Our starting design is a nanobody that sits with all three CDR loops against its target, an alpha/beta hydrolase, on a surface made mostly of loops.

Here is the target: MEYSILIVPGLGDSTTGHWQDNWLHHFPNAKKVIQDNWNQPQLQDWLTNLNTTIKSIDTPIVIVAHSLAVSLVAHWSQQNDTSKIAGALLVAPADVESPAHTPEEIWNFAPIPLNKLNYPSIVITSDNDPYISVERAEYLSKNWRSRFYNVGSKGHLNFASNLGLWEEGQEILQDLLLQIAQNKK

And here is the starting nanobody: QVQLVESGGGLVQAGGSLRLSCAASGFKIRLYDMAWFRRAPGKEREFVAYIDVNGDNTEYTDSVKGRFTISRDHAKNTVSLQMNSLRPEDTAVYYCAKVFDSSLNENNYWGQGTRVTVSA

The two are predicted to dock like this:
Amino acid sequence: MEYSILIVPGLGDSTTGHWQDNWLHHFPNAKKVIQDNWNQPQLQDWLTNLNTTIKSIDTPIVIVAHSLAVSLVAHWSQQNDTSKIAGALLVAPADVESPAHTPEEIWNFAPIPLNKLNYPSIVITSDNDPYISVERAEYLSKNWRSRFYNVGSKGHLNFASNLGLWEEGQEILQDLLLQIAQNKK
Amino acid sequence: QVQLVESGGGLVQAGGSLRLSCAASGFKIRLYDMAWFRRAPGKEREFVAYIDVNGDNTEYTDSVKGRFTISRDHAKNTVSLQMNSLRPEDTAVYYCAKVFDSSLNENNYWGQGTRVTVSA
């Protein structure tokens, strides 16, 4: 079965030097969600654009979300039919419920939905992510019924993490794709 | 009200050093990645240096690697750029920026800049 990879960037977009941008240009089946204002995210506007993009894709979708976009995908999944979603890679969720540790621009995505996701998913976390604790990321993964993967001390897994094509991330994506293929039986 | 004020620019001979400073007000830099950009006469603004929230990870454009060092001081709410071994091609107006996730987004907040002139 052919899948589309849907890149969903967080606050500030994922442009040149970010692993999501490298993946967008590396995978021929990758597409990117475009938001109107990357620096002042509004939950409802971002949900509308995500939904429009998902509806425009005719194949099953594997979501690849980073940071704020992990919360966006949880919100979207709570409110919509997820039958087009084959699975999701949920990278470095930002804890939008922690105002002491996160930019105020993302707080309007609180509260984070805790409903289970009706598709295979993996949450990837970093030991020293400044925007979420490992314990908090694991709590989210348990409620979503996601597999949970810690990549060590890699910061927020953003531009400053200097991941290039992120070979370890691609291996985890392949493991998700194997799970998706097995579940179809 | 978000404001960034750059200082420390000036005229310096090639091989010299300058330290730029950026004072932030209206937000806490400890919650944001920070960056320096520059614009040479007649050219587009270009990325120079990037520092993450914790100060653990930095990135530099190739032409300044080994010569420039970005740092942050959360107590003073400032970001600094130490520029050593300056060259005439480093002549530009330098801007501090509050950044989100990617250093290359044109929607970053910018200060007015500080001028650096490096004479041969």

Every structure and binding effect we discuss is a computational prediction, with no experimental measurement behind it. Numbering runs sequentially along each chain, without an antibody scheme.

In the binder's CDR1, Arg30, Leu31 and Tyr32 meet the target stretch from Ala100 to Glu105. CDR2 covers target Pro130, Tyr131, Phe159 and Ala160. In CDR3, Lys98 forms a salt bridge with target Glu105, Phe100 rests against target Leu11, Asn39 and Glu105, and the following residues reach target His66 and the loop from Gly12 to Thr16. Every swap is made in the binder, on the running best.

We begin with Asn54Leu/Phe100Tyr/Glu106Lys, and the modelled interaction gets weaker. Leu54 settles against target Asn128 and Pro130, Tyr100 hydrogen-bonds to target Glu105, and Lys106 reaches target Thr15. Elsewhere, binder Asp33 loses its bond to target Asn158, and binder Glu59 its packing against target Phe159 and Asn162. Those losses may outweigh the gains.

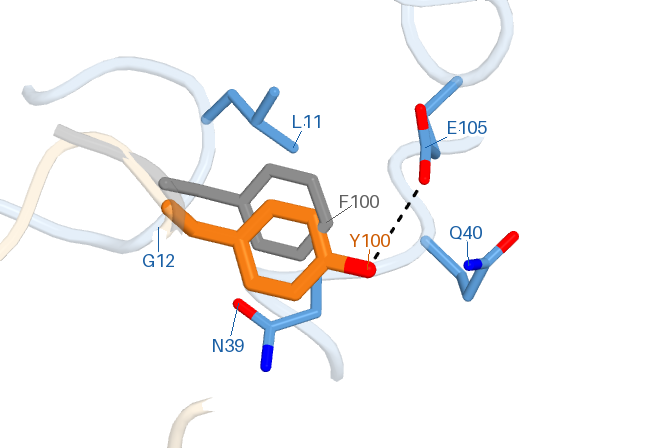
Phe100Tyr, with the old side chain gray, the new one orange, and target residues including Leu11, Asn39 and Glu105 blue. The close-ups each come from a single predicted structure, whose polar contacts are dashed; only those that persist from model to model count as bonds in the text.

Leu31Trp/Glu59Val/Phe100Leu/Asp101Thr underperforms the start in silico. The larger Trp31 spreads across target residues 100 to 103, while its neighbor Arg30 loses its bond to that stretch. Val59 gives up the hydrogen bond to target Asn162, Leu100 no longer reaches target Glu105, and Thr101 trades target His66 for Tyr131 and Asn158. The new contacts apparently fail to compensate.

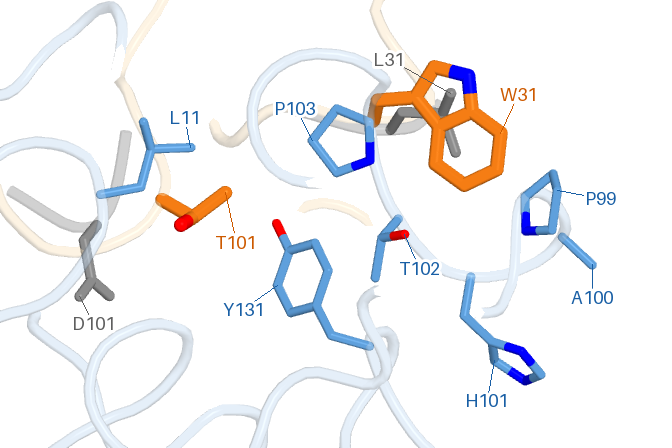
Leu31Trp/Asp101Thr beside target His101, Pro103 and Tyr131.

With Leu31Tyr/Asp33Gly/Val53Phe/Leu104Asn, predicted affinity decreases sharply. Two aliphatic side chains near target Tyr131 become bulky rings, and Gly33 lacks the carboxylate that bonded to target Asn158. The binder cannot be placed reliably, so crowding is only a guess.

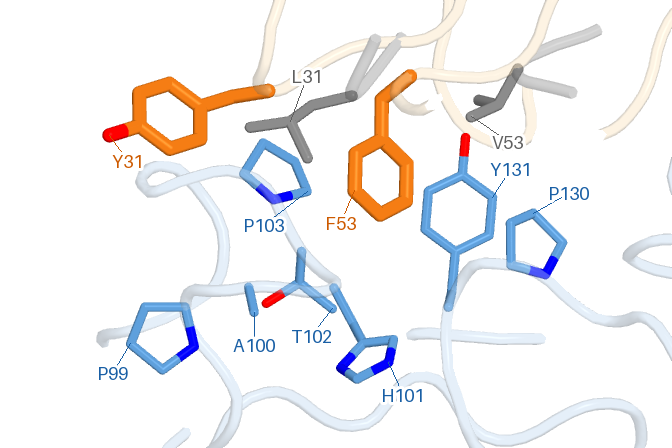
Leu31Tyr/Val53Phe with target His101, Pro130 and Tyr131.

Phe100Asn/Asp101His/Leu104Tyr is predicted to be severely damaging. It removes the ring lying against target Leu11 and the acid bonded to target His66, and enlarges the residue beside target Thr16. Again the placement is too uncertain to read new contacts.

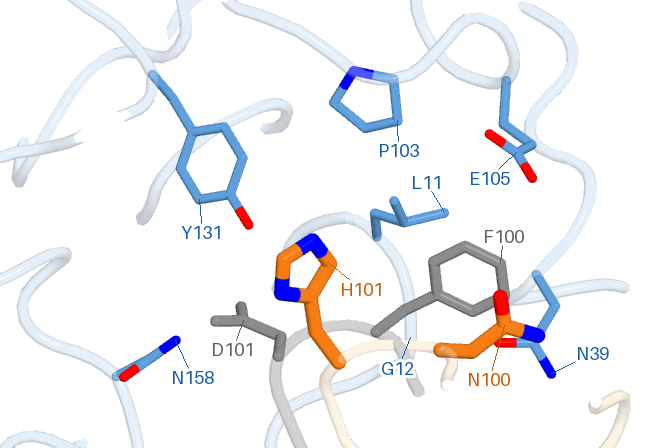
Asp101His/Phe100Asn with target Leu11, Glu105 and Asn158.

Next comes Phe100Tyr/Ser103Gly/Leu104Pro, and the modelled interaction gets stronger. Tyr100 keeps a ring against target Leu11 and Asn39 and adds a hydrogen bond to target Glu105. Pro104 lies against target Phe159, where leucine had touched target Thr16. Binder Asp101 gains a backbone bond with target Phe159, and binder Ser102 bonds to the backbone of target Gly12. Gly103 itself makes little contact, so flexible glycine and rigid proline may together reshape the turn. This becomes the running best.

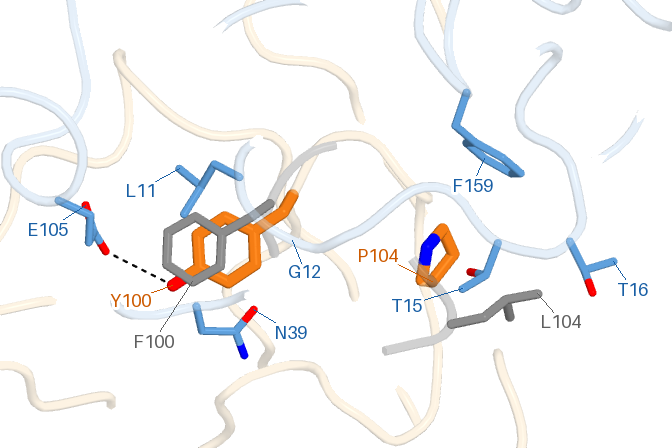
Phe100Tyr/Leu104Pro among target Leu11, Thr16, Glu105 and Phe159.

On that background, Asn54Leu/Glu59Leu/Asn107Ala/Asn108Ala increases predicted affinity. Two polar residues that were making little contact become leucines, with Leu54 against target Pro130 and Leu59 against target Phe159, plausibly covering those nonpolar rings. Both alanines only graze target Asn39, and the backbone bond from position 107 disappears. We carry all four swaps forward, without knowing each one's share.

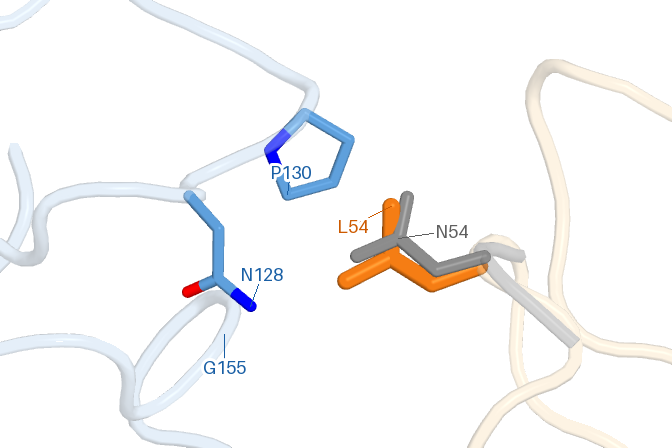
Asn54Leu beside target Asn128, Pro130 and Gly155.

Arg30Ser/Leu31Phe/Asp101Ser/Gly103Ser makes the modelled interaction much weaker. Phe31 touches more of the target than leucine did, but the short Ser30 loses the bond to the backbone of target Ala100. Ser101 keeps target Asn158 while letting go of His66 and Phe159. Broader packing seems a poor exchange for these anchors.

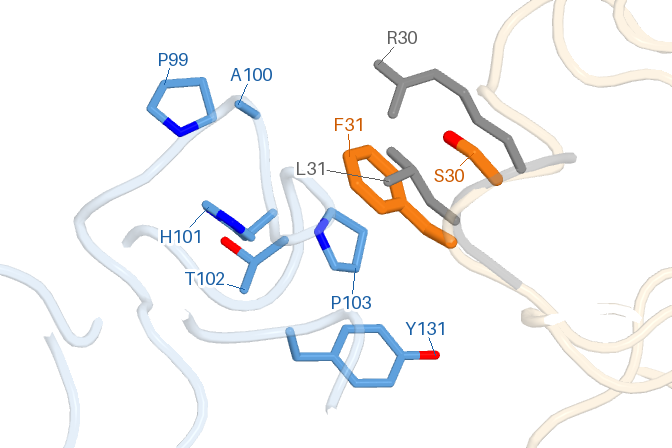
Leu31Phe/Arg30Ser near target Ala100, His101 and Tyr131.

Lys28Pro/Leu54Gly/Glu106Ile/Ala108Asn underperforms the running best by a wide margin in silico. Gly54 has no side chain to cover target Pro130, Ile106 loses contact with target Thr15, and binder Ser102 loses its bonds to that threonine. Position 28 has no stable target contact either way, though proline could alter the shape of CDR1.

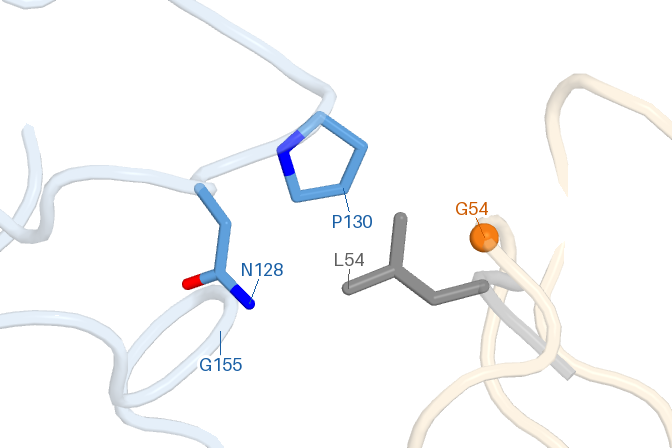
Leu54Gly with target Asn128, Pro130 and Gly155.

For Leu59Glu/Tyr100His, predicted affinity decreases. His100 still lies against target Leu11, Gly12 and Asn39, but it bonds to Asn39 and loses target Glu105, probably because it is shorter than tyrosine. Glu59 still touches target Phe159, although a charged side chain is likely a poorer partner for that ring.

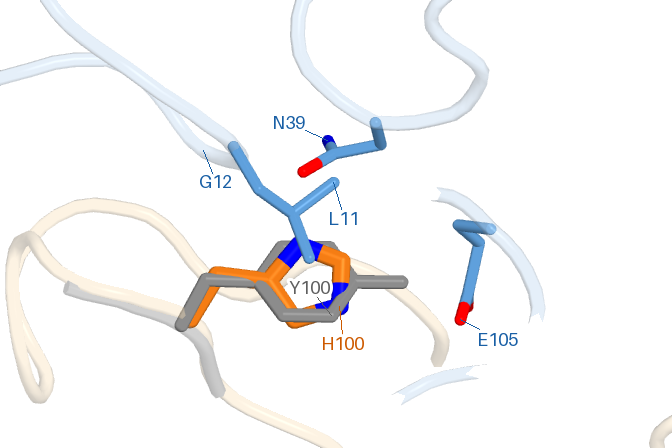
Tyr100His among target Leu11, Gly12, Asn39 and Glu105.

Tyr100Phe/Gly103Ser/Asn105Thr/Ala108Thr is predicted to be damaging. Phe100 preserves the packing but has no hydroxyl to offer target Glu105, and Thr105 loses the bond that asparagine made to the backbone of target Thr16. Ser103 only brushes the surface, and the new contact between Thr108 and target Asn39 seems too little to replace two hydrogen bonds.

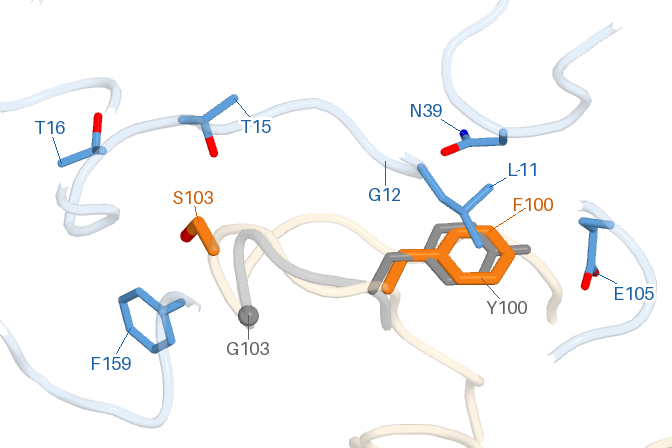
Tyr100Phe/Gly103Ser near target Leu11, Thr15, Glu105 and Phe159.

Now take Tyr50Phe/Glu106Lys, which is predicted to be advantageous. Phe50 covers target Phe159 and Ala160 just as tyrosine did. Position 106 moves from touching target Thr15 to a salt bridge with target Asp13, so charge complementarity is the likelier explanation, though the swaps come as a pair. The same lysine in our first design made no such bridge, which suggests its surroundings matter. Both swaps join the running best.

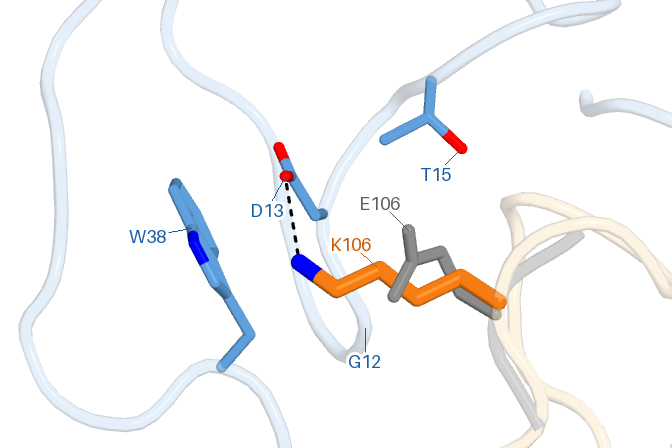
Glu106Lys beside target Asp13, Thr15 and Trp38.

With Phe50Tyr/Tyr100Phe/Asn105Thr/Ala108Thr, the modelled interaction gets far weaker. Once more, Phe100 and Thr105 forfeit the bonds to target Glu105 and Thr16 while Thr108 picks up target Asn39. Tyr50 loses target Ala160, and binder Ser102 loses its bonds to the backbone of target Asp13 and Ser14, hinting that the disturbance spreads along CDR3.

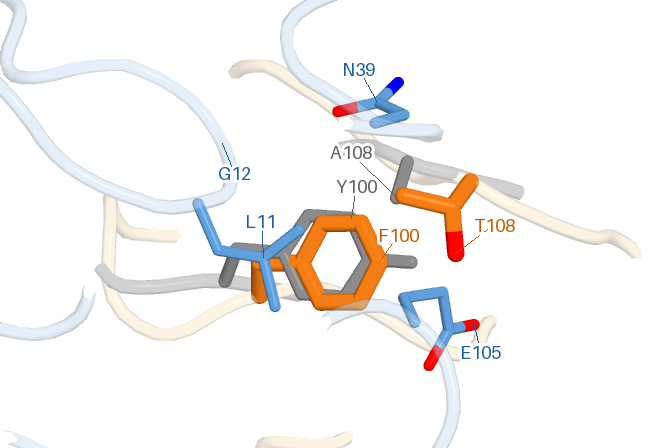
Tyr100Phe/Ala108Thr with target Leu11, Asn39 and Glu105.

Phe50Asn/Asn57Ser/Leu59Ile/Lys98Gly brings a large decrease in predicted affinity. Gly98 abolishes the salt bridge to target Glu105, and binder Tyr32 loses its hold on that same glutamate. Asn50 keeps only target Phe159, while Ser57 and Ile59 gain contacts around target Ala160. Stripping partners from the glutamate may be the main cost.

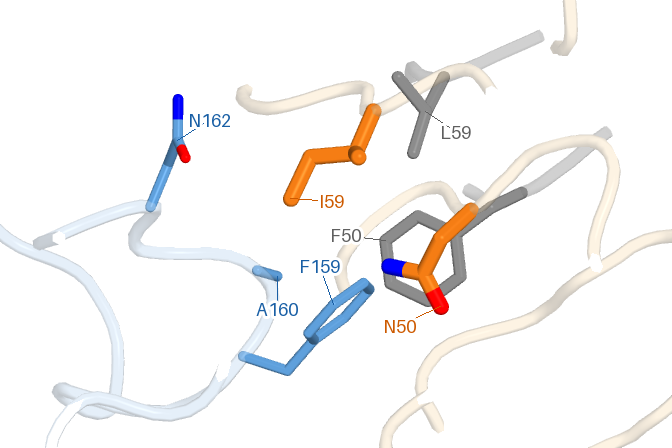
Leu59Ile/Phe50Asn near target Phe159, Ala160 and Asn162.

The design carrying Leu31Tyr/Leu54Phe/Ser102Tyr badly underperforms in silico. Binder Ser102 had been bonding to the target backbone from Gly12 through Thr15, a snug arrangement that seems unlikely to accommodate tyrosine. But three rings arrive together and no dependable binding geometry emerges, so we cannot single one out.

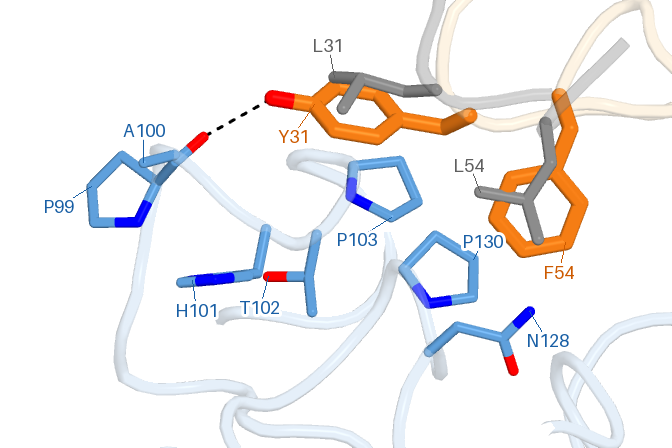
Leu31Tyr/Leu54Phe with target His101, Thr102 and Pro130.

Leu54Ile/Tyr100Trp is predicted to be strongly damaging. Isoleucine, branched closer to the backbone, only skims target Pro130 where leucine packed against it. Trp100 extends to target Pro103, but its hydrogen bond goes to target Asn39 in place of Glu105, and binder Ser102 loses its bond to target Gly12. Shape appears to matter more than bulk.

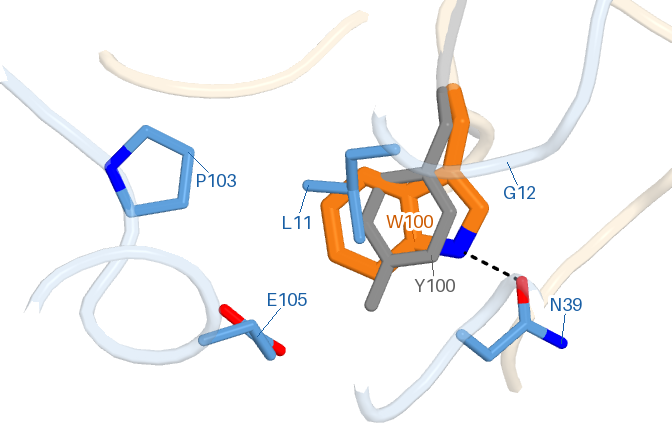
Tyr100Trp among target Leu11, Asn39, Pro103 and Glu105.

After Asn57Val/Tyr100Arg, predicted affinity decreases steeply. You might expect arginine to pair with target Glu105, but it keeps only target Leu11 of the tyrosine's partners. Position 57 stays at the fringe of target Ala160, so losing the tyrosine is the more plausible cause.

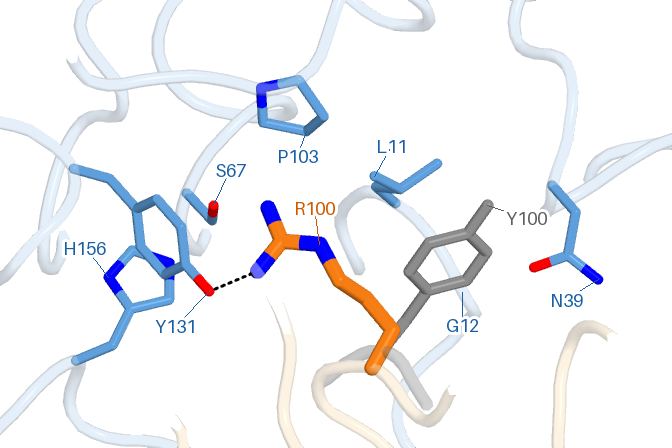
Tyr100Arg with target Leu11, Asn39 and Tyr131.

Asp101Ser/Gly103Ser/Asn105Thr leaves the modelled interaction much weaker. Ser101 again retains target Asn158 but loses His66 and Phe159, and Thr105 drops the bond to target Thr16. Binder Ser102, beside the restored Ser103, loses its bonds to the backbone of target Ser14 and Thr15. Even with binder Tyr100 in place, the polar network seems to loosen.

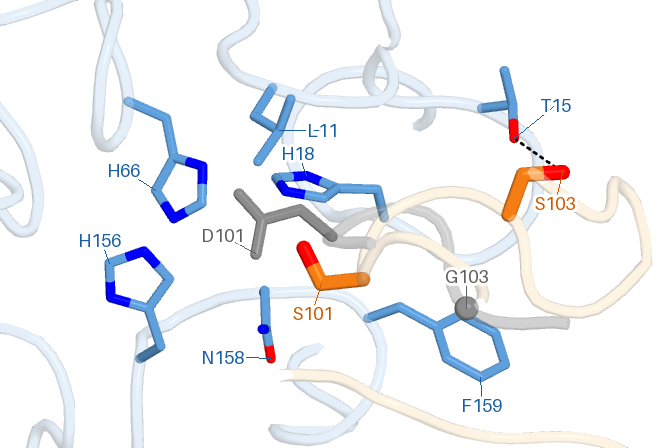
Asp101Ser/Gly103Ser near target Thr15, His66, Asn158 and Phe159.

Ile29Leu/Leu59Glu/Tyr100Leu/Asn105Thr greatly underperforms the running best in silico. Leu100 keeps target Leu11, Gly12 and Asn39 but misses Glu105. Thr105 bonds to target Thr15 in place of Thr16, while binder Ser102 loses its bonds to target Ser14 and Thr15. Glu59 returns a charge beside target Phe159, and position 29 stays off the interface. The broken CDR3 bonds probably contribute.

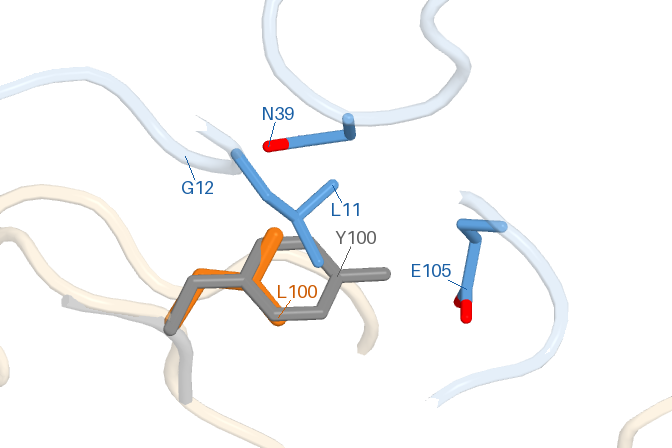
Tyr100Leu among target Leu11, Gly12, Asn39 and Glu105.

The best design overall therefore carries Tyr50Phe/Asn54Leu/Glu59Leu/Phe100Tyr/Ser103Gly/Leu104Pro/Glu106Lys/Asn107Ala/Asn108Ala. It far outperforms the start in silico, and its interface is predicted with confidence.

Here is its sequence: QVQLVESGGGLVQAGGSLRLSCAASGFKIRLYDMAWFRRAPGKEREFVAFIDVLGDNTLYTDSVKGRFTISRDHAKNTVSLQMNSLRPEDTAVYYCAKVYDSGPNKAAYWGQGTRVTVSA

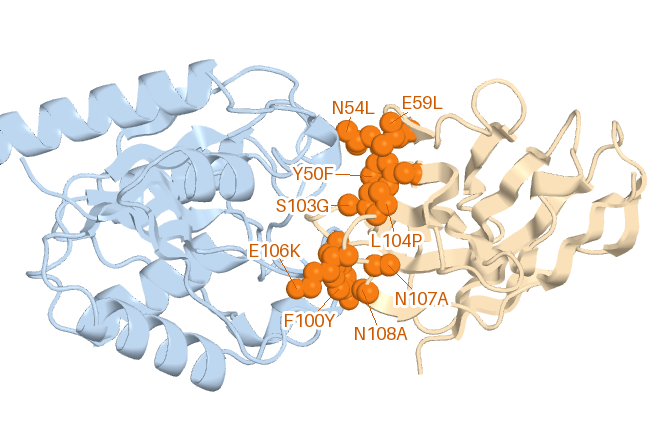
The whole final complex, with the target pale blue, the binder pale orange, and side chains that differ from the start as orange spheres.

So what does this target want from a binder? Because the swaps always come in groups, the preferences at single positions are inferences. The predictions favor surrounding target Glu105 with a positive charge from binder Lys98 and hydrogen bonds from binder Tyr32 and Tyr100. Tyrosine suits position 100 because its ring covers target Leu11 while its hydroxyl can reach the glutamate. Every design that replaces it fares worse, though its presence alone does not guarantee a gain.

Further along CDR3, the predictions favor compact polar side chains: Asp101 for target His66 and Asn158, Ser102 for the target backbone from Gly12 to Thr15, and Asn105 for target Thr16. They also favor Gly103 and Pro104 in the turn, and Lys106 facing target Asp13. In CDR2 they favor nonpolar cover, with Leu54 on target Pro130, and Phe50 and Leu59 on target Phe159. In CDR1 they favor keeping Arg30 and Leu31 against target residues 100 to 102.

What they disfavor, at least in the combinations tried, is an aromatic ring at binder position 31 or 102, threonine at 105, replacing Asp101 or Lys98, and any extra packing that comes at the expense of the hydrogen bonds holding CDR3 to the target.